The target is a cupin type-2 domain-containing protein.

Target sequence: MAGYHGAIENLTLTNTNFRQVLFTGKHSQLVLMNLKPRQEIGMEVHDNVDQFFRFEKGTGKVVIDKTEYQVVDGDAVVVPAGSIHNIVNTSESEDLKLYTVYSPPNHPDRTVHKTKEEADKAEREEHRH

Starting minibinder sequence: VAEFSIKEMVNAYRDMIVEGEPPALIAEARALIDEWLDTRPKSPDEPYPFNLSPALLAYLESR

Predicted complex (target, then binder):
């Protein structure tokens, strides 16, 4: 298997989907995300997944437990497993462009959520019996 | 007596916001999450004895 190769900066900058899985390996998963003005991923905790974030364009806030970090173009954040976290686009007018790596994979392969509403519906179905 | 994990509470908190639940219920869930962070057990999947109002208990049990 040849693995994955892509122009990740350009793919991240041009992505308009809230979430798009690009590659699912055995131990890592590469995902594009885009947050519209004031949108957020939503408070979340993963018990066994570390999550790397790279921000390519925009301004945001990352919350890890009770600590807040301001993020701008080129910043990276790592959320360790077990930490309650959220990512917030703090701009009133611009998208926040980012990619993330889950270690290990967190979403079904080939997942695409065009909007946050689609992602929220999928998440709610996972939370309910 | 039903106990819930912090993971279940965080998931419920997100769902309450999307569903437009009453602000007081959302605020209670958030305060309980903040309290858990102050006492932080090892695992987000372990049951935790949250001090739940009847309304929040009913919501969590209905999920």
């Amino acid at each position: 298997m040849a693995g994955y190769h892509g122009a990740i900066e350009n793919l991240t900058l041009t992505n308009t989907n809230f979430r798009q899985v690009l590659f699912t390996g055995k131990h890592s998963q590469l995902v594009l995300m885009n947050l519209k003005p004031r949108q957020e991923i939503g408070m979340e905790v993963h018990d066994n997944v570390d999550q790397f974030f790279r921000f390519e364009k925009g301004t945001g806030k990352v919350v890890i437990d009770k600590t807040e970090y301001q993020v701008v173009d080129g910043d990276a954040v790592v959320v360790p497993a077990g930490s309650i976290h959220n990512i917030v686009n703090t701009s009133e007018s611009e998208d926040l462009k980012l990619y993330t790596v889950y270690s290990p994979p967190n979403h079904p392969d080939r997942t695409v959520h065009k909007t946050k509403e689609e992602a929220d519906k999928a998440e709610r179905e996972e939370h309910r019996h | 007596v039903a106990e819930f994990s912090i993971k279940e509470m965080v998931n419920a908190y997100r769902d309450m916001i999307v569903e437009g639940e009453p602000p007081a219920l959302i605020a209670e869930a958030r305060a309980l999450i903040d309290e858990w962070l102050d006492t932080r057990p090892k695992s987000p999947d372990e049951p935790y004895p949250f001090n739940l109002s009847p309304a929040l208990l009913a919501y969590l049990e209905s999920r």

Every structure and effect on binding described here comes from computational prediction, and none is measured.

## Variant 1: positions 14, 40 and 44

The binder's first substitutions are R to K at position 14, R to Q at position 40 and P to A at position 44. R14, on the first helix, forms salt bridges with target E44, D120 and E123 and hydrogen bonds to the backbone of I41 and M43. In a binder loop, R40 pairs with target D65, while P44 rests against target V45 and D47.

The combination is predicted to be neutral, so the starting design remains the incumbent, the best design so far. K14 keeps the bridges to E44 and E123, A44 packs where proline did, and Q40 lets go of the target. The D65 bridge appears dispensable here.

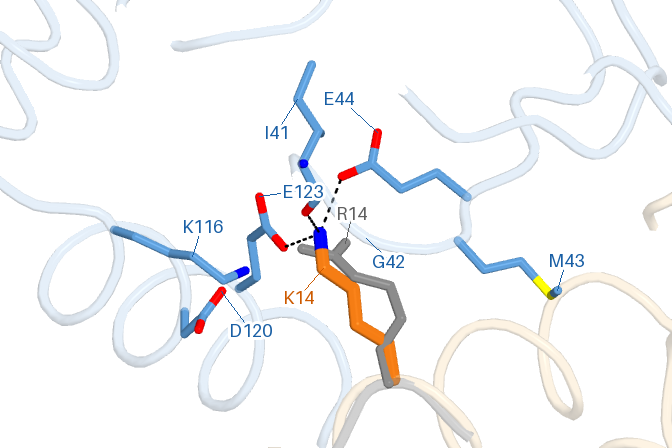
R to K at binder position 14, with the old side chain gray, the new one orange and target residues, including E44, D120 and E123, blue. Throughout, dashed lines are the polar contacts of just the one model drawn; the text counts only contacts that most of the models share.

## Variant 2: positions 14 and 63

This variant combines R to Q at position 14 with R to N at position 63. R14 faces the target's acidic cluster, while R63 lies near the similarly charged target R128.

The predicted effect is neutral, and the incumbent stays. Q14 has no salt bridges but still touches target G42 and hydrogen bonds to the M43 backbone; N63 only grazes R128. A neutral polar side chain may suffice at 14, although relief of repulsion at 63 could mask a cost.

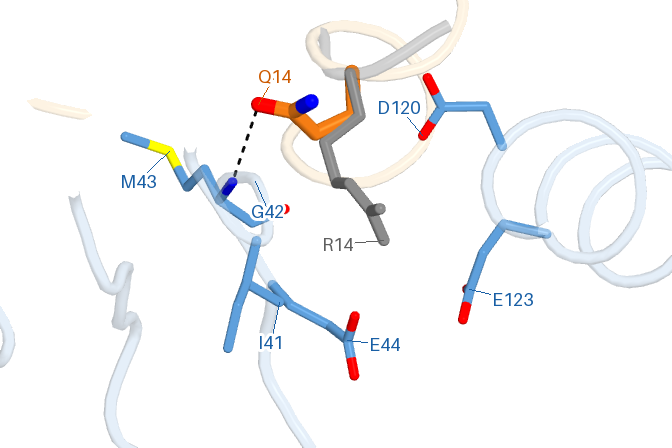
R to Q at binder position 14, beside target G42, M43 and E44.

## Variant 3: positions 10, 14, 15 and 34

The substitutions are V to S at position 10, R to V at position 14, D to S at position 15 and D to L at position 34. Near R14's polar network, V10 nestles among target M43, E44, V45 and I84. D15 contacts target R124 and H127, and D34 brushes target K66.

Together they are predicted to be strongly deleterious. No reliable binding pose emerges, so contacts cannot explain the result, though losing nonpolar packing and hydrogen bonds at once is a plausible cause.

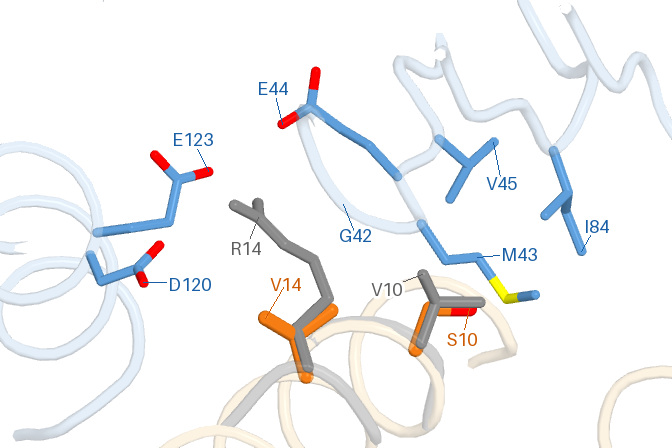
R to V at binder position 14 and V to S at position 10, overlaid on the incumbent's pose near target M43, E44 and I84.

## Variant 4: positions 10 and 45

Next come V to A at position 10 and D to E at position 45. V10 spans the patch around target M43 and I84, and binder D45 sits near another acid, target D47.

This pair is predicted to be deleterious. A10 reaches only M43, and binder N11 loses its hydrogen bond to target H127. Since E45 keeps the same proximity to D47, the smaller side chain at 10 is the likelier cause.

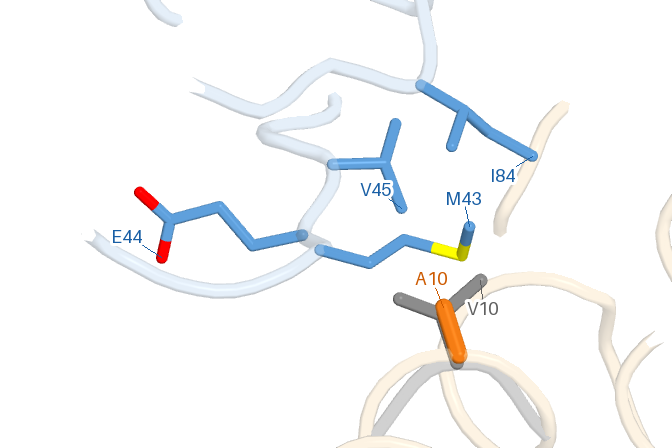
V to A at binder position 10, with target M43, E44, V45 and I84.

## Variant 5: positions 9 and 18

The first helix receives M to I at position 9 and V to F at position 18. M9 has no persistent target contact, while V18 lies against D120 and R124 on a target helix.

The variant is predicted to be beneficial and becomes the incumbent, carrying both substitutions forward. F18 adds contact with target K121, while I9 stays off the interface. The broad ring probably covers more of the helix's side-chain carbons, outweighing contacts lost at binder positions 6, 10 and 14.

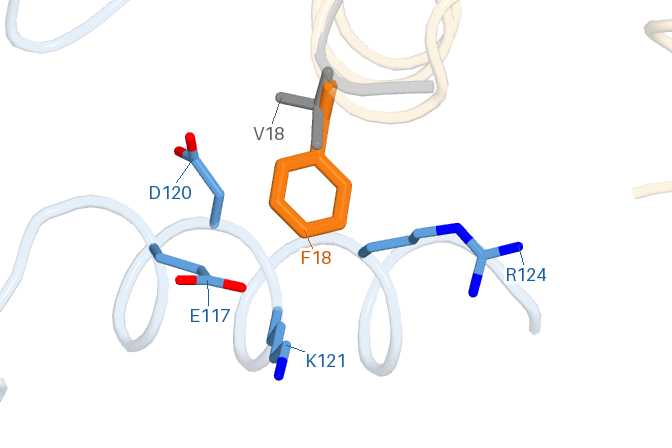
V to F at binder position 18, with target E117, D120, K121 and R124.

## Variant 6: positions 11, 46 and 63

Here the changes are N to D at position 11, E to G at position 46 and R to M at position 63. N11 hydrogen bonds to target H127, E46 has no lasting partner, and R63 skims target H127 and R128.

Predicted to be beneficial, all three enter the incumbent. D11 keeps the H127 bond, G46 stays clear of the target, and M63 remains peripheral. Elsewhere, packing on target V45 and I84 returns, while salt bridges to target D47 and E123 disappear. Aspartate may be a better partner for histidine, and methionine avoids positive charge near R128, but neither effect is isolated.

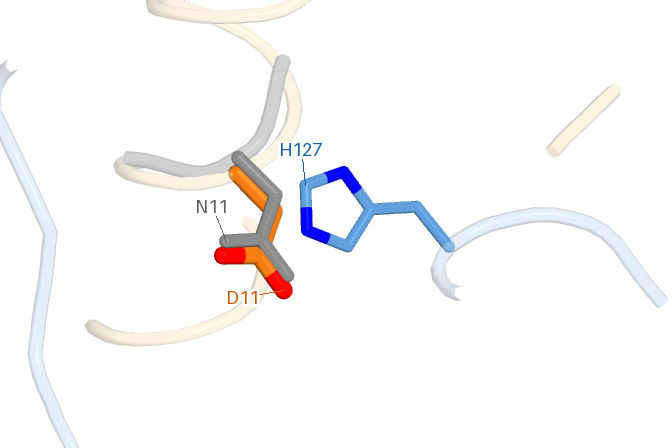
N to D at binder position 11, beside target H127.

## Variant 7: positions 11 and 63

This variant makes D to S at position 11 and M to I at position 63. D11 bonds to target H127, and M63 lightly touches the target's last residues.

The result is predicted to be deleterious. S11 still hydrogen bonds to H127 and I63 settles against target R128, so the contacts offer no clear explanation. The charge of D11 may matter.

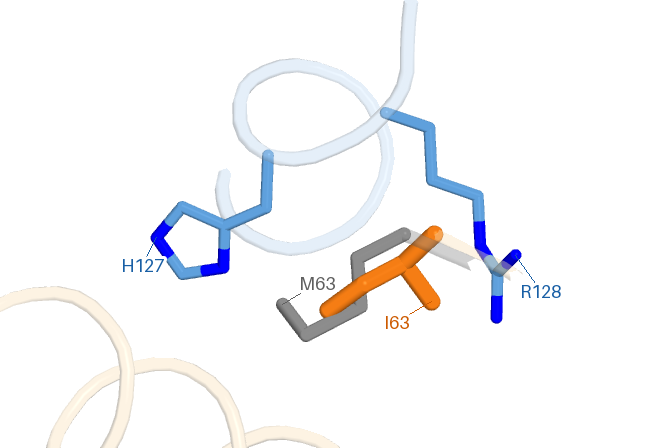
M to I at binder position 63, with target H127 and R128.

## Variant 8: positions 7 and 14

The substitutions are K to W at position 7 and R to H at position 14. K7 leans on target V45, while R14 now bridges target E44 and D120 and bonds to the I41 backbone.

A strongly deleterious effect is predicted, and the binder cannot be placed with confidence. Histidine may lack the reach for arginine's partners, or tryptophan may crowd V45.

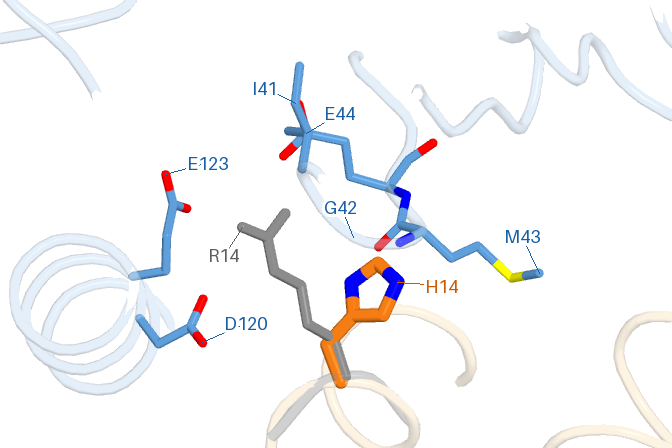
R to H at binder position 14, overlaid on the incumbent's pose near target I41, E44 and D120.

## Variant 9: positions 14 and 38

R to L at position 14 comes with D to E at position 38. R14 engages the target's acids and backbone, and D38, on the second helix, pairs with target K66.

These changes are predicted to be strongly deleterious. L14 merely grazes target M43, the binder shifts, and its D15 loses contact with target R124 and the hydrogen bond to H127. E38 preserves its salt bridge, which points to leucine, whose side chain cannot form hydrogen bonds.

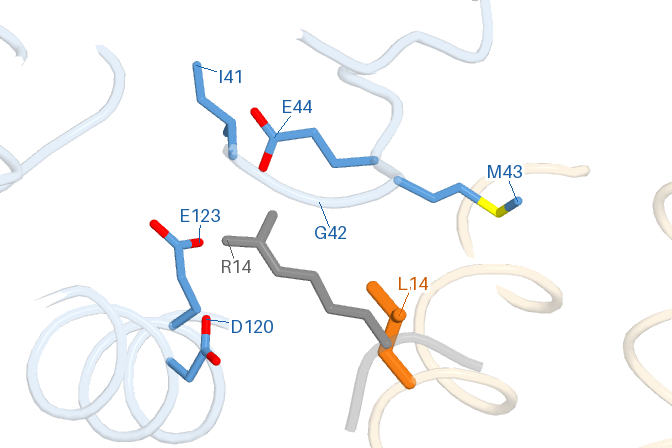
R to L at binder position 14, with target M43, E44 and D120.

## Variant 10: positions 11, 14, 30 and 62

This set comprises D to G at position 11, R to E at position 14, R to F at position 30 and S to T at position 62. On the target, D11 contacts H127, R14 the acidic cluster and R30 M43, while S62 just reaches R128.

The set is predicted to be strongly deleterious. G11 and T62 lose contact, and F30 stays on M43. E14 bonds to the M43 backbone but makes no salt bridges. An acid among acids is probably unfavorable, and glycine may also loosen the helix.

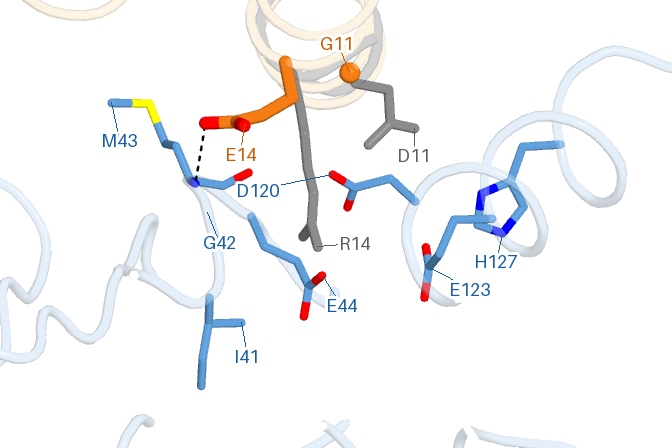
R to E at binder position 14 and D to G at position 11, with target E44, D120, E123 and H127.

## Variant 11: positions 18 and 63

The binder takes F to I at position 18 and M to R at position 63. F18 covers target E117, D120, K121 and R124, and M63 sits by the target's tail.

The prediction is a deleterious effect. I18 touches only D120 and R124, as valine did, and R63 returns positive charge to the vicinity of target R128. Either could contribute.

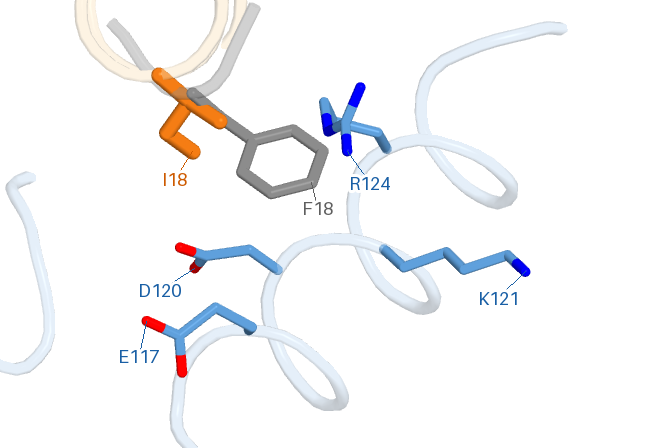
F to I at binder position 18, with target E117, D120, K121 and R124.

## Variant 12: positions 14, 19, 30 and 38

The substitutions are R to W at position 14, E to Q at position 19, R to H at position 30 and D to E at position 38. R14 pairs with target E44 and D120, E19 with target R124 and R128, and D38 with target K66. R30 rests on target M43.

This variant is predicted to be strongly deleterious, with no dependable pose. Tryptophan may fit poorly at the polar site, and neutralizing E19 could compound the loss.

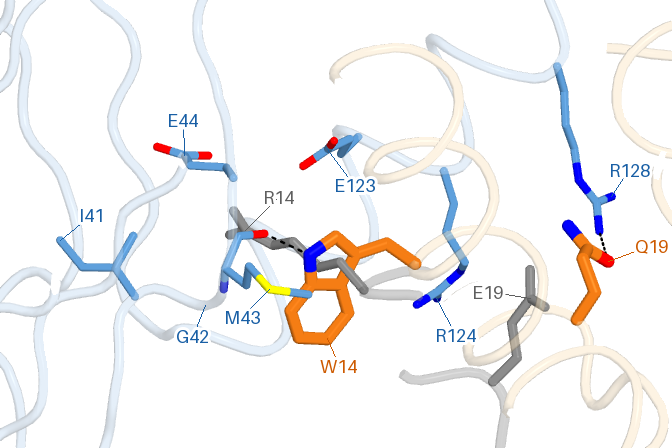
R to W at binder position 14 and E to Q at position 19, with target E44, E123, R124 and R128.

## Variant 13: positions 10 and 37

V to R at position 10 accompanies L to R at position 37. Both original residues touch target I84; V10 also meets target M43 through V45, and L37 meets target D65 and K66.

The pair is predicted to be strongly deleterious, leaving the binder's placement uncertain. Long, charged side chains probably suit this close nonpolar packing badly.

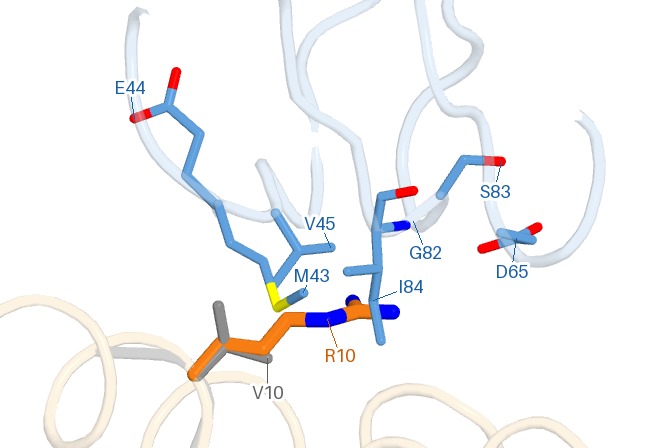
V to R at binder position 10, overlaid on the incumbent's pose near target M43, V45 and I84.

## Variant 14: positions 21 and 42

The binder's loops receive E to Q at position 21 and K to P at position 42. Neither original residue consistently touches the target.

The outcome is predicted to be neutral, and the incumbent is unchanged. Both replacements also stay off the interface, which likely explains the tolerance.

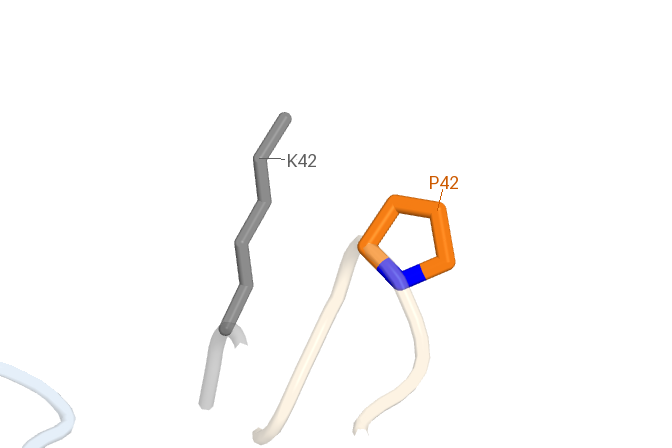
K to P at binder position 42, with the old binder overlaid on the new pose.

## Variant 15: positions 21, 42, 45 and 47

E to Q at position 21 and K to P at position 42 recur, joined by D to S at position 45 and P to L at position 47. Of the original residues, only D45 has a regular target neighbor, the like-charged D47.

This combination is predicted to be beneficial, and all four substitutions join the incumbent. None of the new residues holds a target contact. Because the first pair alone is neutral, the gain probably involves S45 or L47, perhaps through less repulsion from target D47 or an altered loop shape.

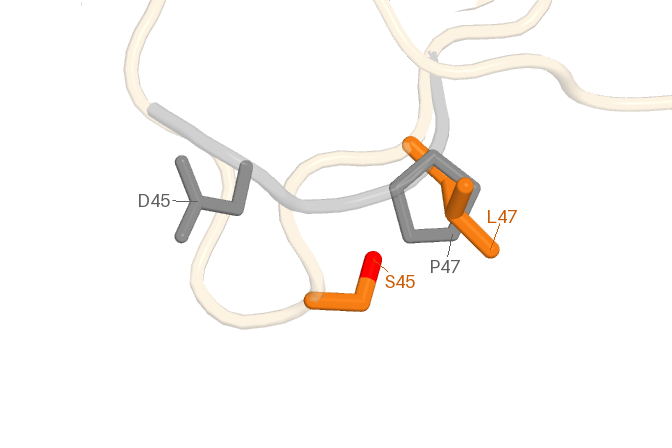
D to S at binder position 45 and P to L at position 47, with the old binder overlaid on the new pose.

## Variant 16: positions 10, 36 and 62

Here the substitutions are V to Y at position 10, W to V at position 36 and S to W at position 62. V10 and W36 both lie against target I84, while S62 has no stable contact.

They are predicted to be strongly deleterious, and no convincing pose results. Tyrosine may overfill valine's space, while shrinking W36 could remove support from the same patch.

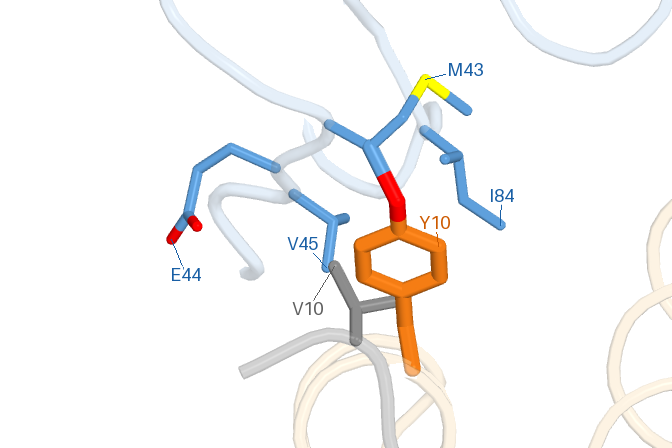
V to Y at binder position 10, with target M43, E44, V45 and I84.

## What the target wants

The best design is variant 15, which includes the substitutions from variants 5 and 6 and is predicted to be a large improvement on the start.

Final sequence: VAEFSIKEIVDAYRDMIFEGQPPALIAEARALIDEWLDTRPPSPSGLYPFNLSPALLAYLESM

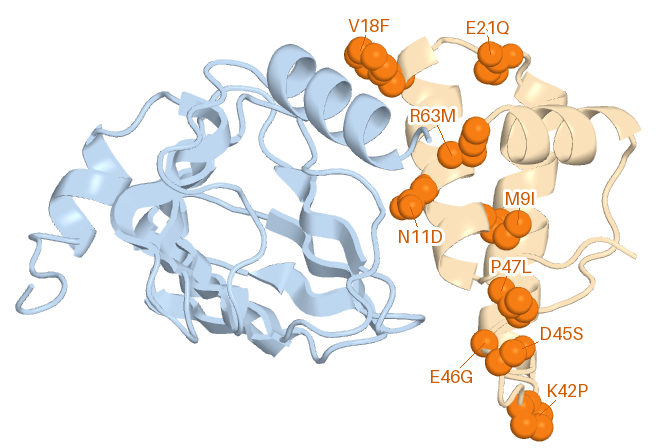
The final complex, with the target pale blue, the binder pale orange and side chains that differ from the start as orange spheres.

The predictions favor nonpolar packing over target M43, V45 and I84, centered on binder V10 and surrounded by I6, Y13, I33, W36 and L37. Valine appears well sized: variants with alanine, serine, arginine or tyrosine at position 10 all fare worse, though each carries other substitutions.

At binder position 14, they favor a long, flexible hydrogen bond donor that reaches the target backbone at I41 through M43. Arginine also pairs with nearby acids, and lysine and glutamine appear tolerated. Hydrophobic, aromatic or acidic replacements occur only in variants predicted to be strongly deleterious, and look best avoided.

Along the target's terminal helix, the favored binder has a broad aromatic side chain at 18, with acids at 11, 15 and 19 facing target H127 and R124. At the edges, the predictions more tentatively favor uncharged residues, avoiding an acid at binder position 45 near target D47 and a positive charge at position 63 near target R128.